User: What is the target, and where does the binder sit on it?

Target: MIIWRGQVLKEEIKARLVKHVAFLEEEIKDYAYFGQVTWNDYMANRSTRRDLERWIENIINSSIDIAKIILSSEGISLSDTYREVVLSLSLVKEFNNEEAEELSKWVRFRNIISHEYLDIKWTSMKRFIAETEQLYKRFLNNAKEYVKKKLQEDK

Starting binder: HRRIRRVVQALVRELRREARNSPQPSIIQALIRLFEEEVDRLIERQERSGGSSSSESDFVDGILELMIAIIRAVRRLLRRERR

Folding the sequences together gives this model.
Amino acid sequence: MIIWRGQVLKEEIKARLVKHVAFLEEEIKDYAYFGQVTWNDYMANRSTRRDLERWIENIINSSIDIAKIILSSEGISLSDTYREVVLSLSLVKEFNNEEAEELSKWVRFRNIISHEYLDIKWTSMKRFIAETEQLYKRFLNNAKEYVKKKLQEDK
Amino acid sequence: HRRIRRVVQALVRELRREARNSPQPSIIQALIRLFEEEVDRLIERQERSGGSSSSESDFVDGILELMIAIIRAVRRLLRRERR
Repeated sequence: MIIWRGQVLKEEIKARLVKHVAFLEEEIKDYAYFGQVTWNDYMANRSTRRDLERWIENIINSSIDIAKIILSSEGISLSDTYREVVLSLSLVKEFNNEEAEELSKWVRFRNIISHEYLDIKWTSMKRFIAETEQLYKRFLNNAKEYVKKKLQEDK
Repeated sequence: HRRIRRVVQALVRELRREARNSPQPSIIQALIRLFEEEVDRLIERQERSGGSSSSESDFVDGILELMIAIIRAVRRLLRRERR
């Protein structure tokens, strides 16, 4: 619970934001690893299936957590759904409408894949890997630019 | 640069809190001290340099990368203790 007053709250928020940025950067490094997982690997190995699902979840959830902190820091109200939270990033200078819309589409992806047949689930996860690497790399860079801006601001 | 020091101190407090459960907290504390020393060196260098806008941008980049590096190093050590 962060109920501290004034400058301590802002400083804790910035530190937490950097921690989420560091986490996302580490997860993004695994695109190459997961991109080389084959259908045979996926079918034969339950832990490989769990690792891939968890990794996608980690990327998506990290982007939501980062978005929540950025919006809160800008005084923008958090919407009731995570999709709308991520979409609201278009209100922040370092992000734009197209990026926010793409991110919001992938927010629902985690829930959709948990309910699919195994072959459809595999195809969907390969699509995530193929289509989102540059999206989340750009999001990470924009989040870093936001952090750097906030480290420079005078209070 | 007092504000950057305060953000760094907030991060250090969080990392020390995470390290409380480590069976080897002295290693994590030593890493945190090295991080703090490197932050101080960057701040002192920036204060001598006169503060051009490109110098300030490089300084802020360096601070952020140090913060990311210490977060990852501490997390890596905490994960290794679970093996």

Expert: The target is a bacterial DUF86 domain-containing protein. The site spans a helical stretch from Glu11 to Lys29 and the C-terminal region from Lys144 to Asp154, with charged residues surrounding hydrophobic ones such as Val18, Ala22 and Leu151. The 83-residue minibinder meets it with helices 1 and 3. All structures and outcomes here are model predictions, untested by experiment.

User: With the starting binder as the reference, what do Glu14Asp and Glu18Arg in helix 1 do?

Expert: Predicted affinity is about unchanged, so the reference stays. Both glutamates form salt bridges with the target's Lys19. The shorter Asp14 keeps its bridge, while Arg18 puts a positive charge beside that lysine. The remaining bridge may be enough.

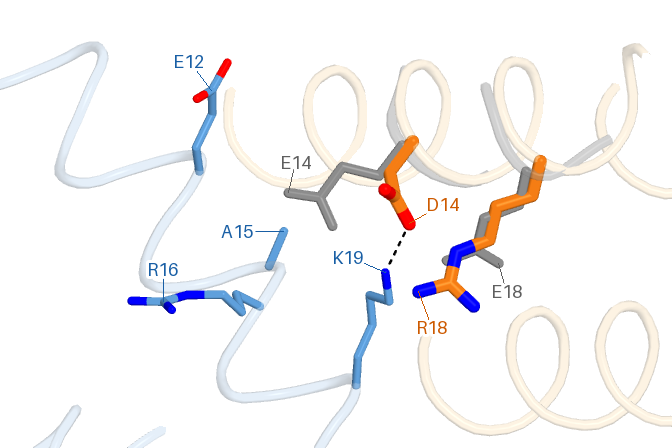
Glu14Asp and Glu18Arg near the target's Arg16 and Lys19, with old side chains gray, new ones orange and target residues blue. Throughout, dashed lines are the polar contacts of just the one model drawn; the text goes by what most predictions agree on, which may be fewer bonds.

User: What about Val7Ser with Asp61Gly?

Expert: This candidate comes out behind in the prediction and is dropped. Val7 lies against the target's Glu11, Lys14 and Leu151, whereas serine only hydrogen-bonds to Glu11. In helix 3, Gly61 gives up a salt bridge to the target's Lys148. The binder's Ser57 gains a hydrogen bond to that lysine, apparently too little compensation.

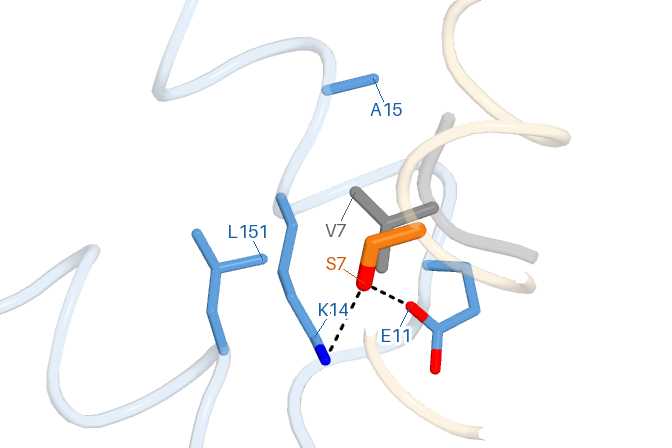
Val7Ser beside the target's Glu11, Lys14 and Leu151.

User: And Arg6Lys, Arg72Gln and Arg75Ile together?

Expert: Predicted affinity is far lower, and the reference stands. Arg6 pairs with the target's Glu11, Arg72 with Glu25 and Glu26, and Arg75 touches Phe23 and hydrogen-bonds to the Lys19 backbone. The candidate cannot be placed reliably, so its new contacts are unknown and no single substitution can be blamed.

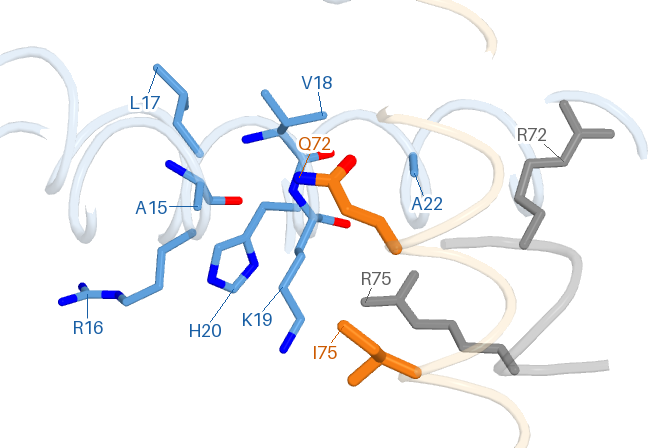
Arg72Gln and Arg75Ile overlaid on the reference pose, near the target's Lys19, His20 and Ala22.

User: How do Ala10Tyr, Glu18Gln and Val60Gly fare?

Expert: They are computed to be strongly unfavorable and are discarded. Tyr10 adds the target's Val8 to alanine's contacts with Glu11 and Glu12, but neutral Gln18 loses the bridge to Lys19. Gly60 largely vacates valine's place against the target's Lys148, Leu151 and Gln152. That lost packing, and glycine's weak preference for helices, may explain much of the drop.

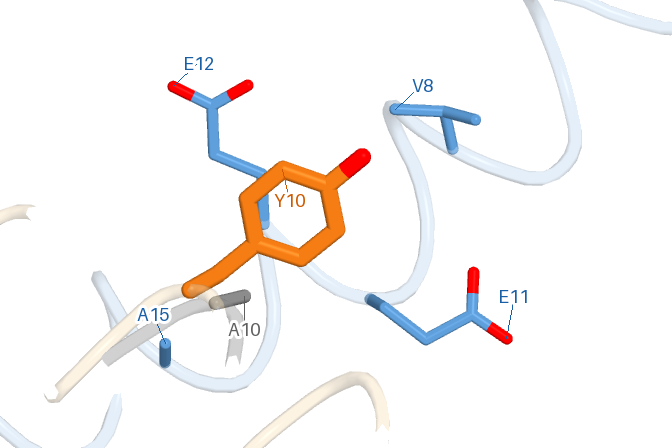
Ala10Tyr with the target's Val8, Glu11 and Glu12.

User: What happens with Arg3Leu and Glu18Asp?

Expert: The pair is predicted to stabilize the complex and becomes the reference. Arg3 forms a salt bridge with the target's Asp154, but also sits near the like-charged Lys14. Leucine trades both for contact with the target's Leu151 and Glu153, while Asp18 keeps the bridge to Lys19. Less repulsion and more hydrophobic contact plausibly help, though neither substitution is tried alone.

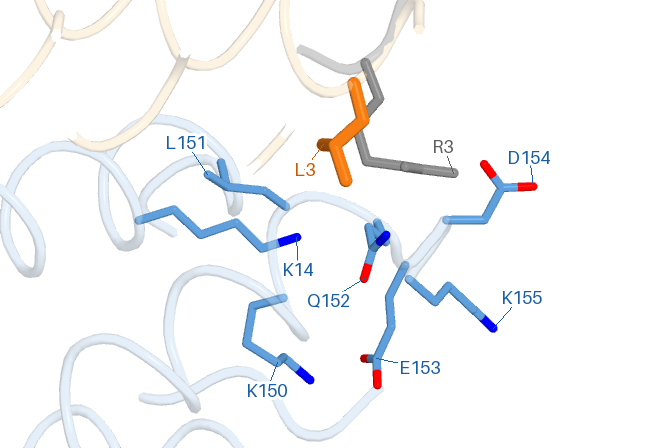
Arg3Leu among the target's Lys14, Leu151, Glu153 and Asp154.

User: From there, what do Leu3Ile and Leu11Gln do?

Expert: Predicted affinity is lower, so neither is kept. Ile3 retains leucine's contacts and adds the target's Asp154. Leu11 rests against the target's Lys19, while polar Gln11 only grazes Ala15 and Val18. The binder's Leu64 also loses touch with the target's Val147, so weaker hydrophobic packing is a likely cause.

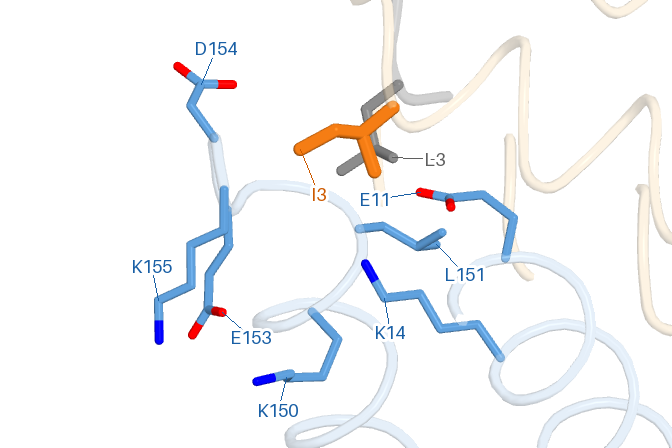
Leu3Ile near the target's Leu151, Glu153 and Asp154.

User: How about Ile4Val and Glu14Thr?

Expert: The candidate comes out level in the prediction, leaving the reference in place. The smaller Val4 draws back from the target's Leu151. Thr14 still touches the target's Lys19 but gives up salt bridges to it and Arg16. It also removes a repulsion with the target's Glu12, which may offset the loss.

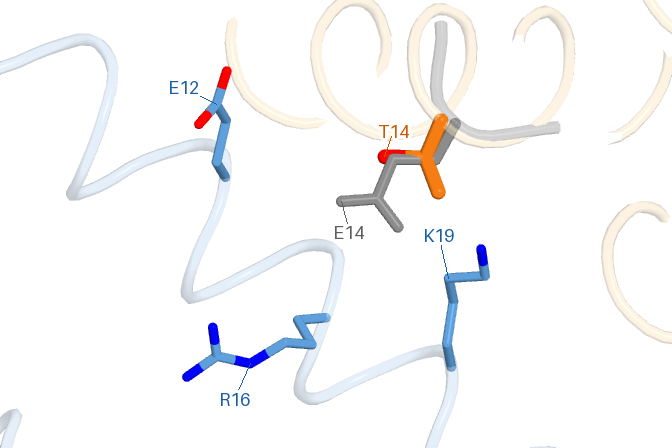
Glu14Thr facing the target's Glu12, Arg16 and Lys19.

User: What about Ile63Val and Ile68Val in helix 3?

Expert: They are predicted to destabilize the complex and are set aside. The contacts do not explain it well: position 63 has no lasting hold on the target either way, and Val68 meets the target's Ala22 as isoleucine does. Removing a carbon from each side chain might loosen packing within the binder or at the interface.

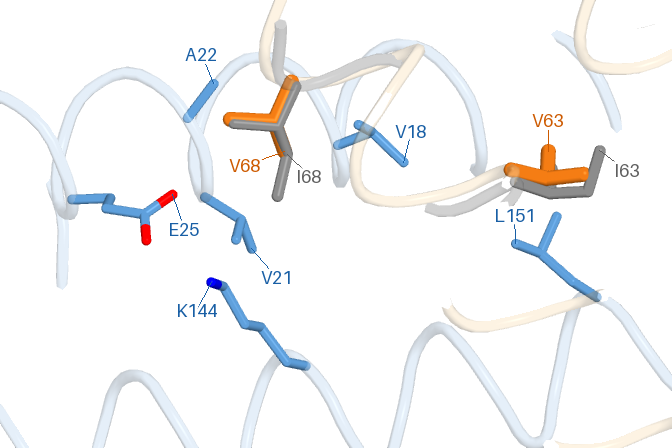
Ile68Val and Ile63Val, with the target's Val18, Val21 and Ala22.

User: And Val60Ile with Arg72Gln?

Expert: This candidate comes out ahead in the prediction and takes over as the reference. The larger Ile60 stays against the target's Lys148 and Gln152. Arg72 bridges to the target's Glu25 and Glu26 but lies close to Lys29. Gln72 sheds the bridges and the repulsion, still touches Glu26, and hydrogen-bonds to the Ala22 backbone. A neutral polar group may suit these mixed charges, though Ile60 could equally supply the gain.

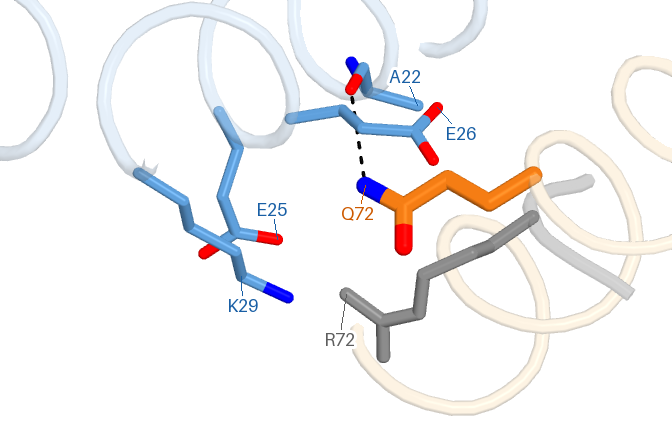
Arg72Gln beside the target's Ala22, Glu25, Glu26 and Lys29.

User: What do Val7Arg, Ile71Tyr and Arg76Lys do?

Expert: They are predicted to destabilize the complex greatly, and none is carried forward. In the reference, Val7 sits against the target's Glu11, Lys14 and Leu151, Ile71 against Val18, Lys19 and Ala22, and Arg76 pairs with Glu26. No dependable arrangement emerges for the candidate. Bulky replacements at 7 and 71 may not fit, but that is an inference.

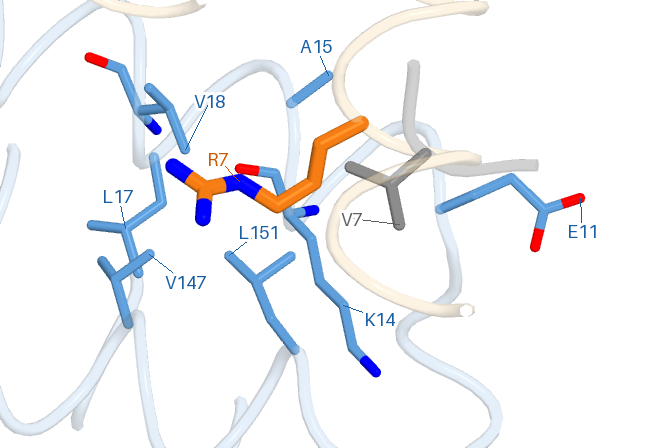
Val7Arg superimposed on the reference pose, near the target's Glu11, Lys14 and Leu151.

User: How do Leu3His, Ile4Val and Ser57Arg compare?

Expert: Predicted affinity is higher, and all three enter the reference. Leu3 touches the target's Leu151 and Glu153. His3 instead nestles among Lys10, Glu11, Lys14, Glu153 and Asp154, hydrogen-bonding to Lys14, Asp154 and the Glu153 backbone. Histidine can both donate and accept hydrogen bonds, which suits such mixed surroundings. Position 4 only brushes the target's Leu151 and position 57 makes no persistent contact, before or after, so His3 is the likeliest contributor, though it is not isolated.

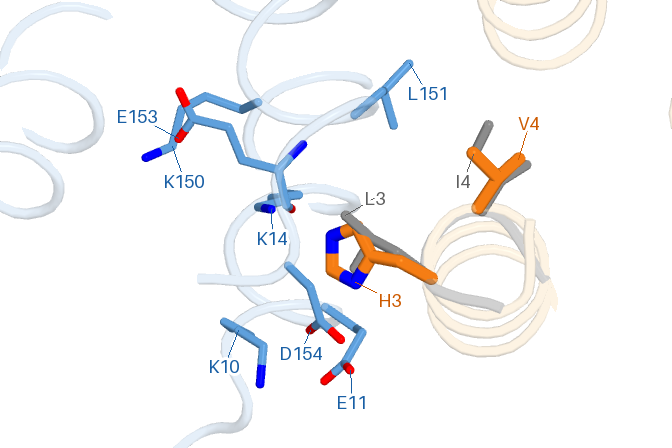
Leu3His and Ile4Val near the target's Lys14, Leu151, Glu153 and Asp154.

User: What about Val39Ala, Ile43His and Ile71Ser?

Expert: The candidate falls far behind in the prediction and is dropped, with no trustworthy placement on the target. Serine would remove much of Ile71's hydrophobic surface against the target's Val18, Lys19 and Ala22. Val39 and Ile43, in helix 2, do not engage the target, but replacing them could disturb the binder's own fold.

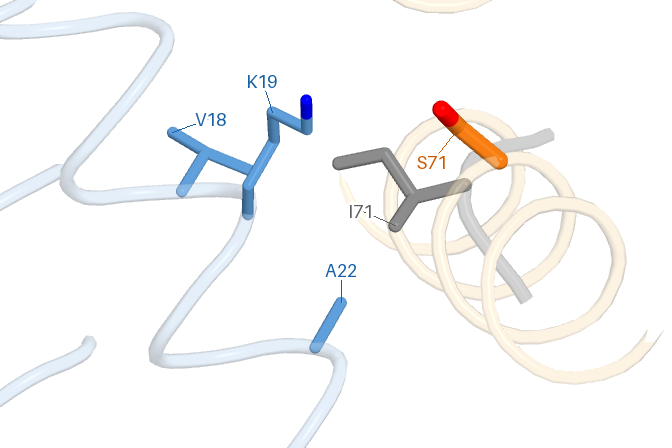
Ile71Ser laid over the reference pose, with the target's Val18, Lys19 and Ala22.

User: And Leu11Ile with Leu64Phe?

Expert: That combination is computed to be unfavorable, so the reference holds. Ile11 shifts from the target's Lys19 to Ala15 and Val18. Phe64 keeps leucine's contacts with the target's Lys144, Val147 and Lys148 but loses Val18. Some contacts appear along helix 3, while the binder's His3 loses the target's Glu153 and Arg6 its bridge to Asp154. The altered shapes may nudge the binder out of its fit.

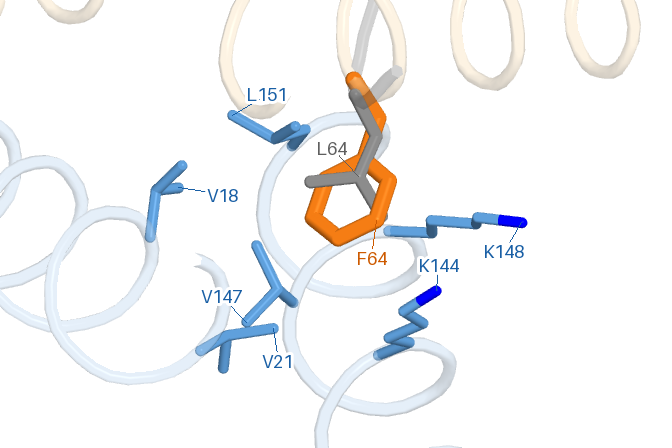
Leu64Phe among the target's Val18, Lys144, Val147 and Lys148.

User: What happens with Glu14Gln, Ser26Pro and Gln29Asp?

Expert: Predicted affinity hardly moves, and the reference stays. Gln14 exchanges salt bridges with the target's Arg16 and Lys19 for hydrogen bonds to Glu12, while still touching Lys19. This looks like an even trade. Positions 26 and 29, in helix 2, remain away from the interface.

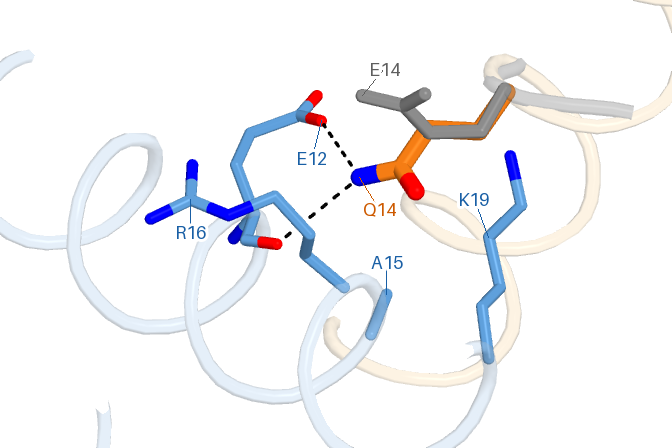
Glu14Gln near the target's Glu12, Arg16 and Lys19.

User: How about Glu36Leu and Asp58Ala?

Expert: They are computed to be roughly neutral and are not adopted. Neither position 36 in helix 2 nor 58 in helix 3 has a lasting target contact, before or after, which fits the result.

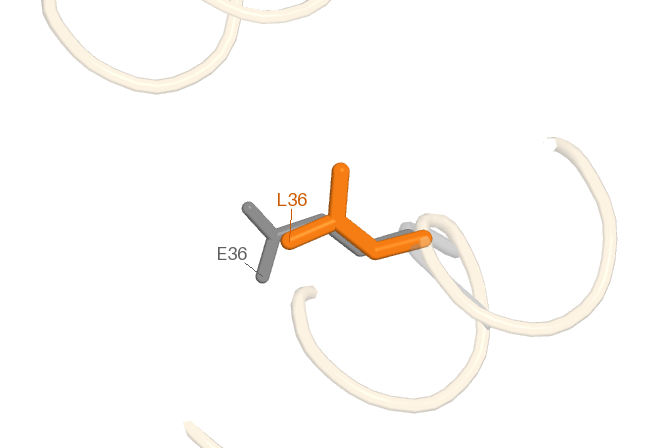
Glu36Leu, with no target residue near enough to be drawn.

User: What does Glu14Gln do alongside Arg75Leu?

Expert: Predicted affinity is much lower, and the pair is discarded. The candidate has no reliable binding position to inspect. Since Glu14Gln is tolerated in an earlier candidate, suspicion falls on replacing Arg75, which lies against the target's Phe23. Arginine's long reach and flat, charged end may suit that aromatic ring in a way leucine cannot.

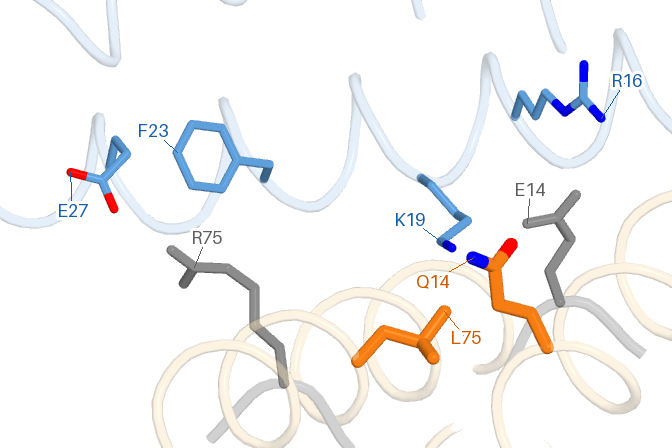
Glu14Gln and Arg75Leu overlaid on the reference pose, with the target's Arg16, Lys19 and Phe23.

User: And Glu14Gln with Glu56Val?

Expert: The prediction shows essentially no change, so the reference remains. Gln14 again trades its bridges to the target's Arg16 and Lys19 for hydrogen bonds to Glu12, and the binder's Arg17 gains a salt bridge to that glutamate. Position 56 only skims the target's Gln152 with either side chain. This strengthens the case against Arg75Leu.

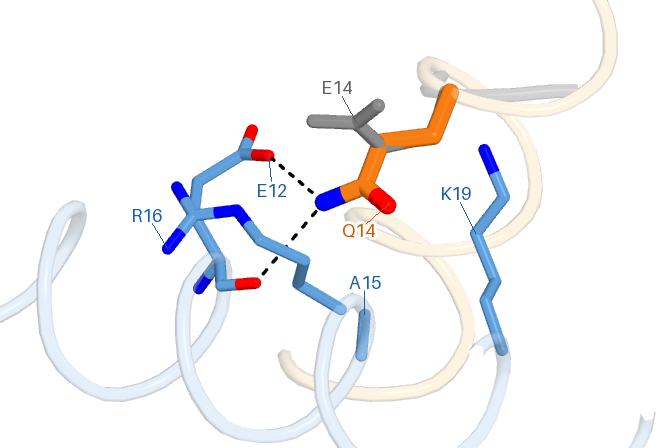
Glu14Gln with the target's Glu12, Ala15, Arg16 and Lys19.

User: Which design is best overall?

Expert: The reference carrying Arg3His, Ile4Val, Glu18Asp, Ser57Arg, Val60Ile and Arg72Gln. It comes out far ahead of the start in the prediction, with a confidently modelled interface.

Final binder: HRHVRRVVQALVRELRRDARNSPQPSIIQALIRLFEEEVDRLIERQERSGGSSSSERDFIDGILELMIAIIQAVRRLLRRERR

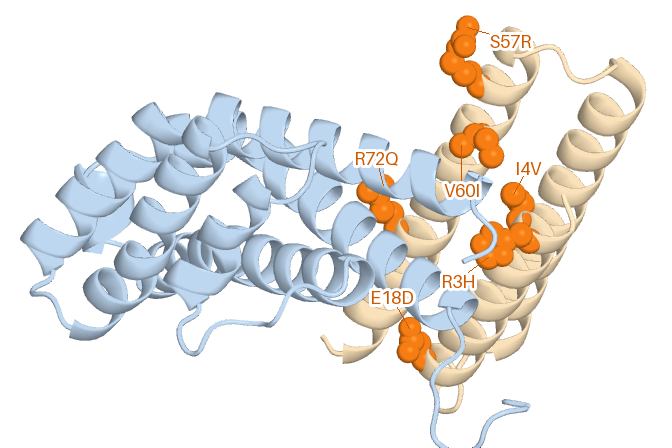
The whole final complex, with the target pale blue, the binder pale orange and side chains that differ from the start as orange spheres.

User: What does this target want from a binder?

Expert: The predictions favor a hydrophobic center of well-fitting aliphatic side chains. The binder's Val7, Leu11, Ile60, Leu64, Ile68 and Ile71, along with Met67, cover the target's Val18, Ala22, Val147 and Leu151 and the neighboring lysine stems.

Around it, they favor polar groups suited to mixed charges: histidine at binder position 3, between the target's Lys14 and Asp154, and glutamine at 72, by the Ala22 backbone. Arg75 against the target's Phe23 appears worth keeping. The best design also retains salt bridges from Arg6, Asp18, Asp61, Glu65 and Arg76, although their individual value is unresolved. Position 14 tolerates several polar side chains.

The predictions argue against glycine at 60 or 61, polar replacements at 7, 11 or 71, aromatic rings at 64 or 71, trimming isoleucines 63 and 68 together, and aliphatic replacements for Arg75. Because every candidate combines substitutions, these preferences for single positions remain inferences.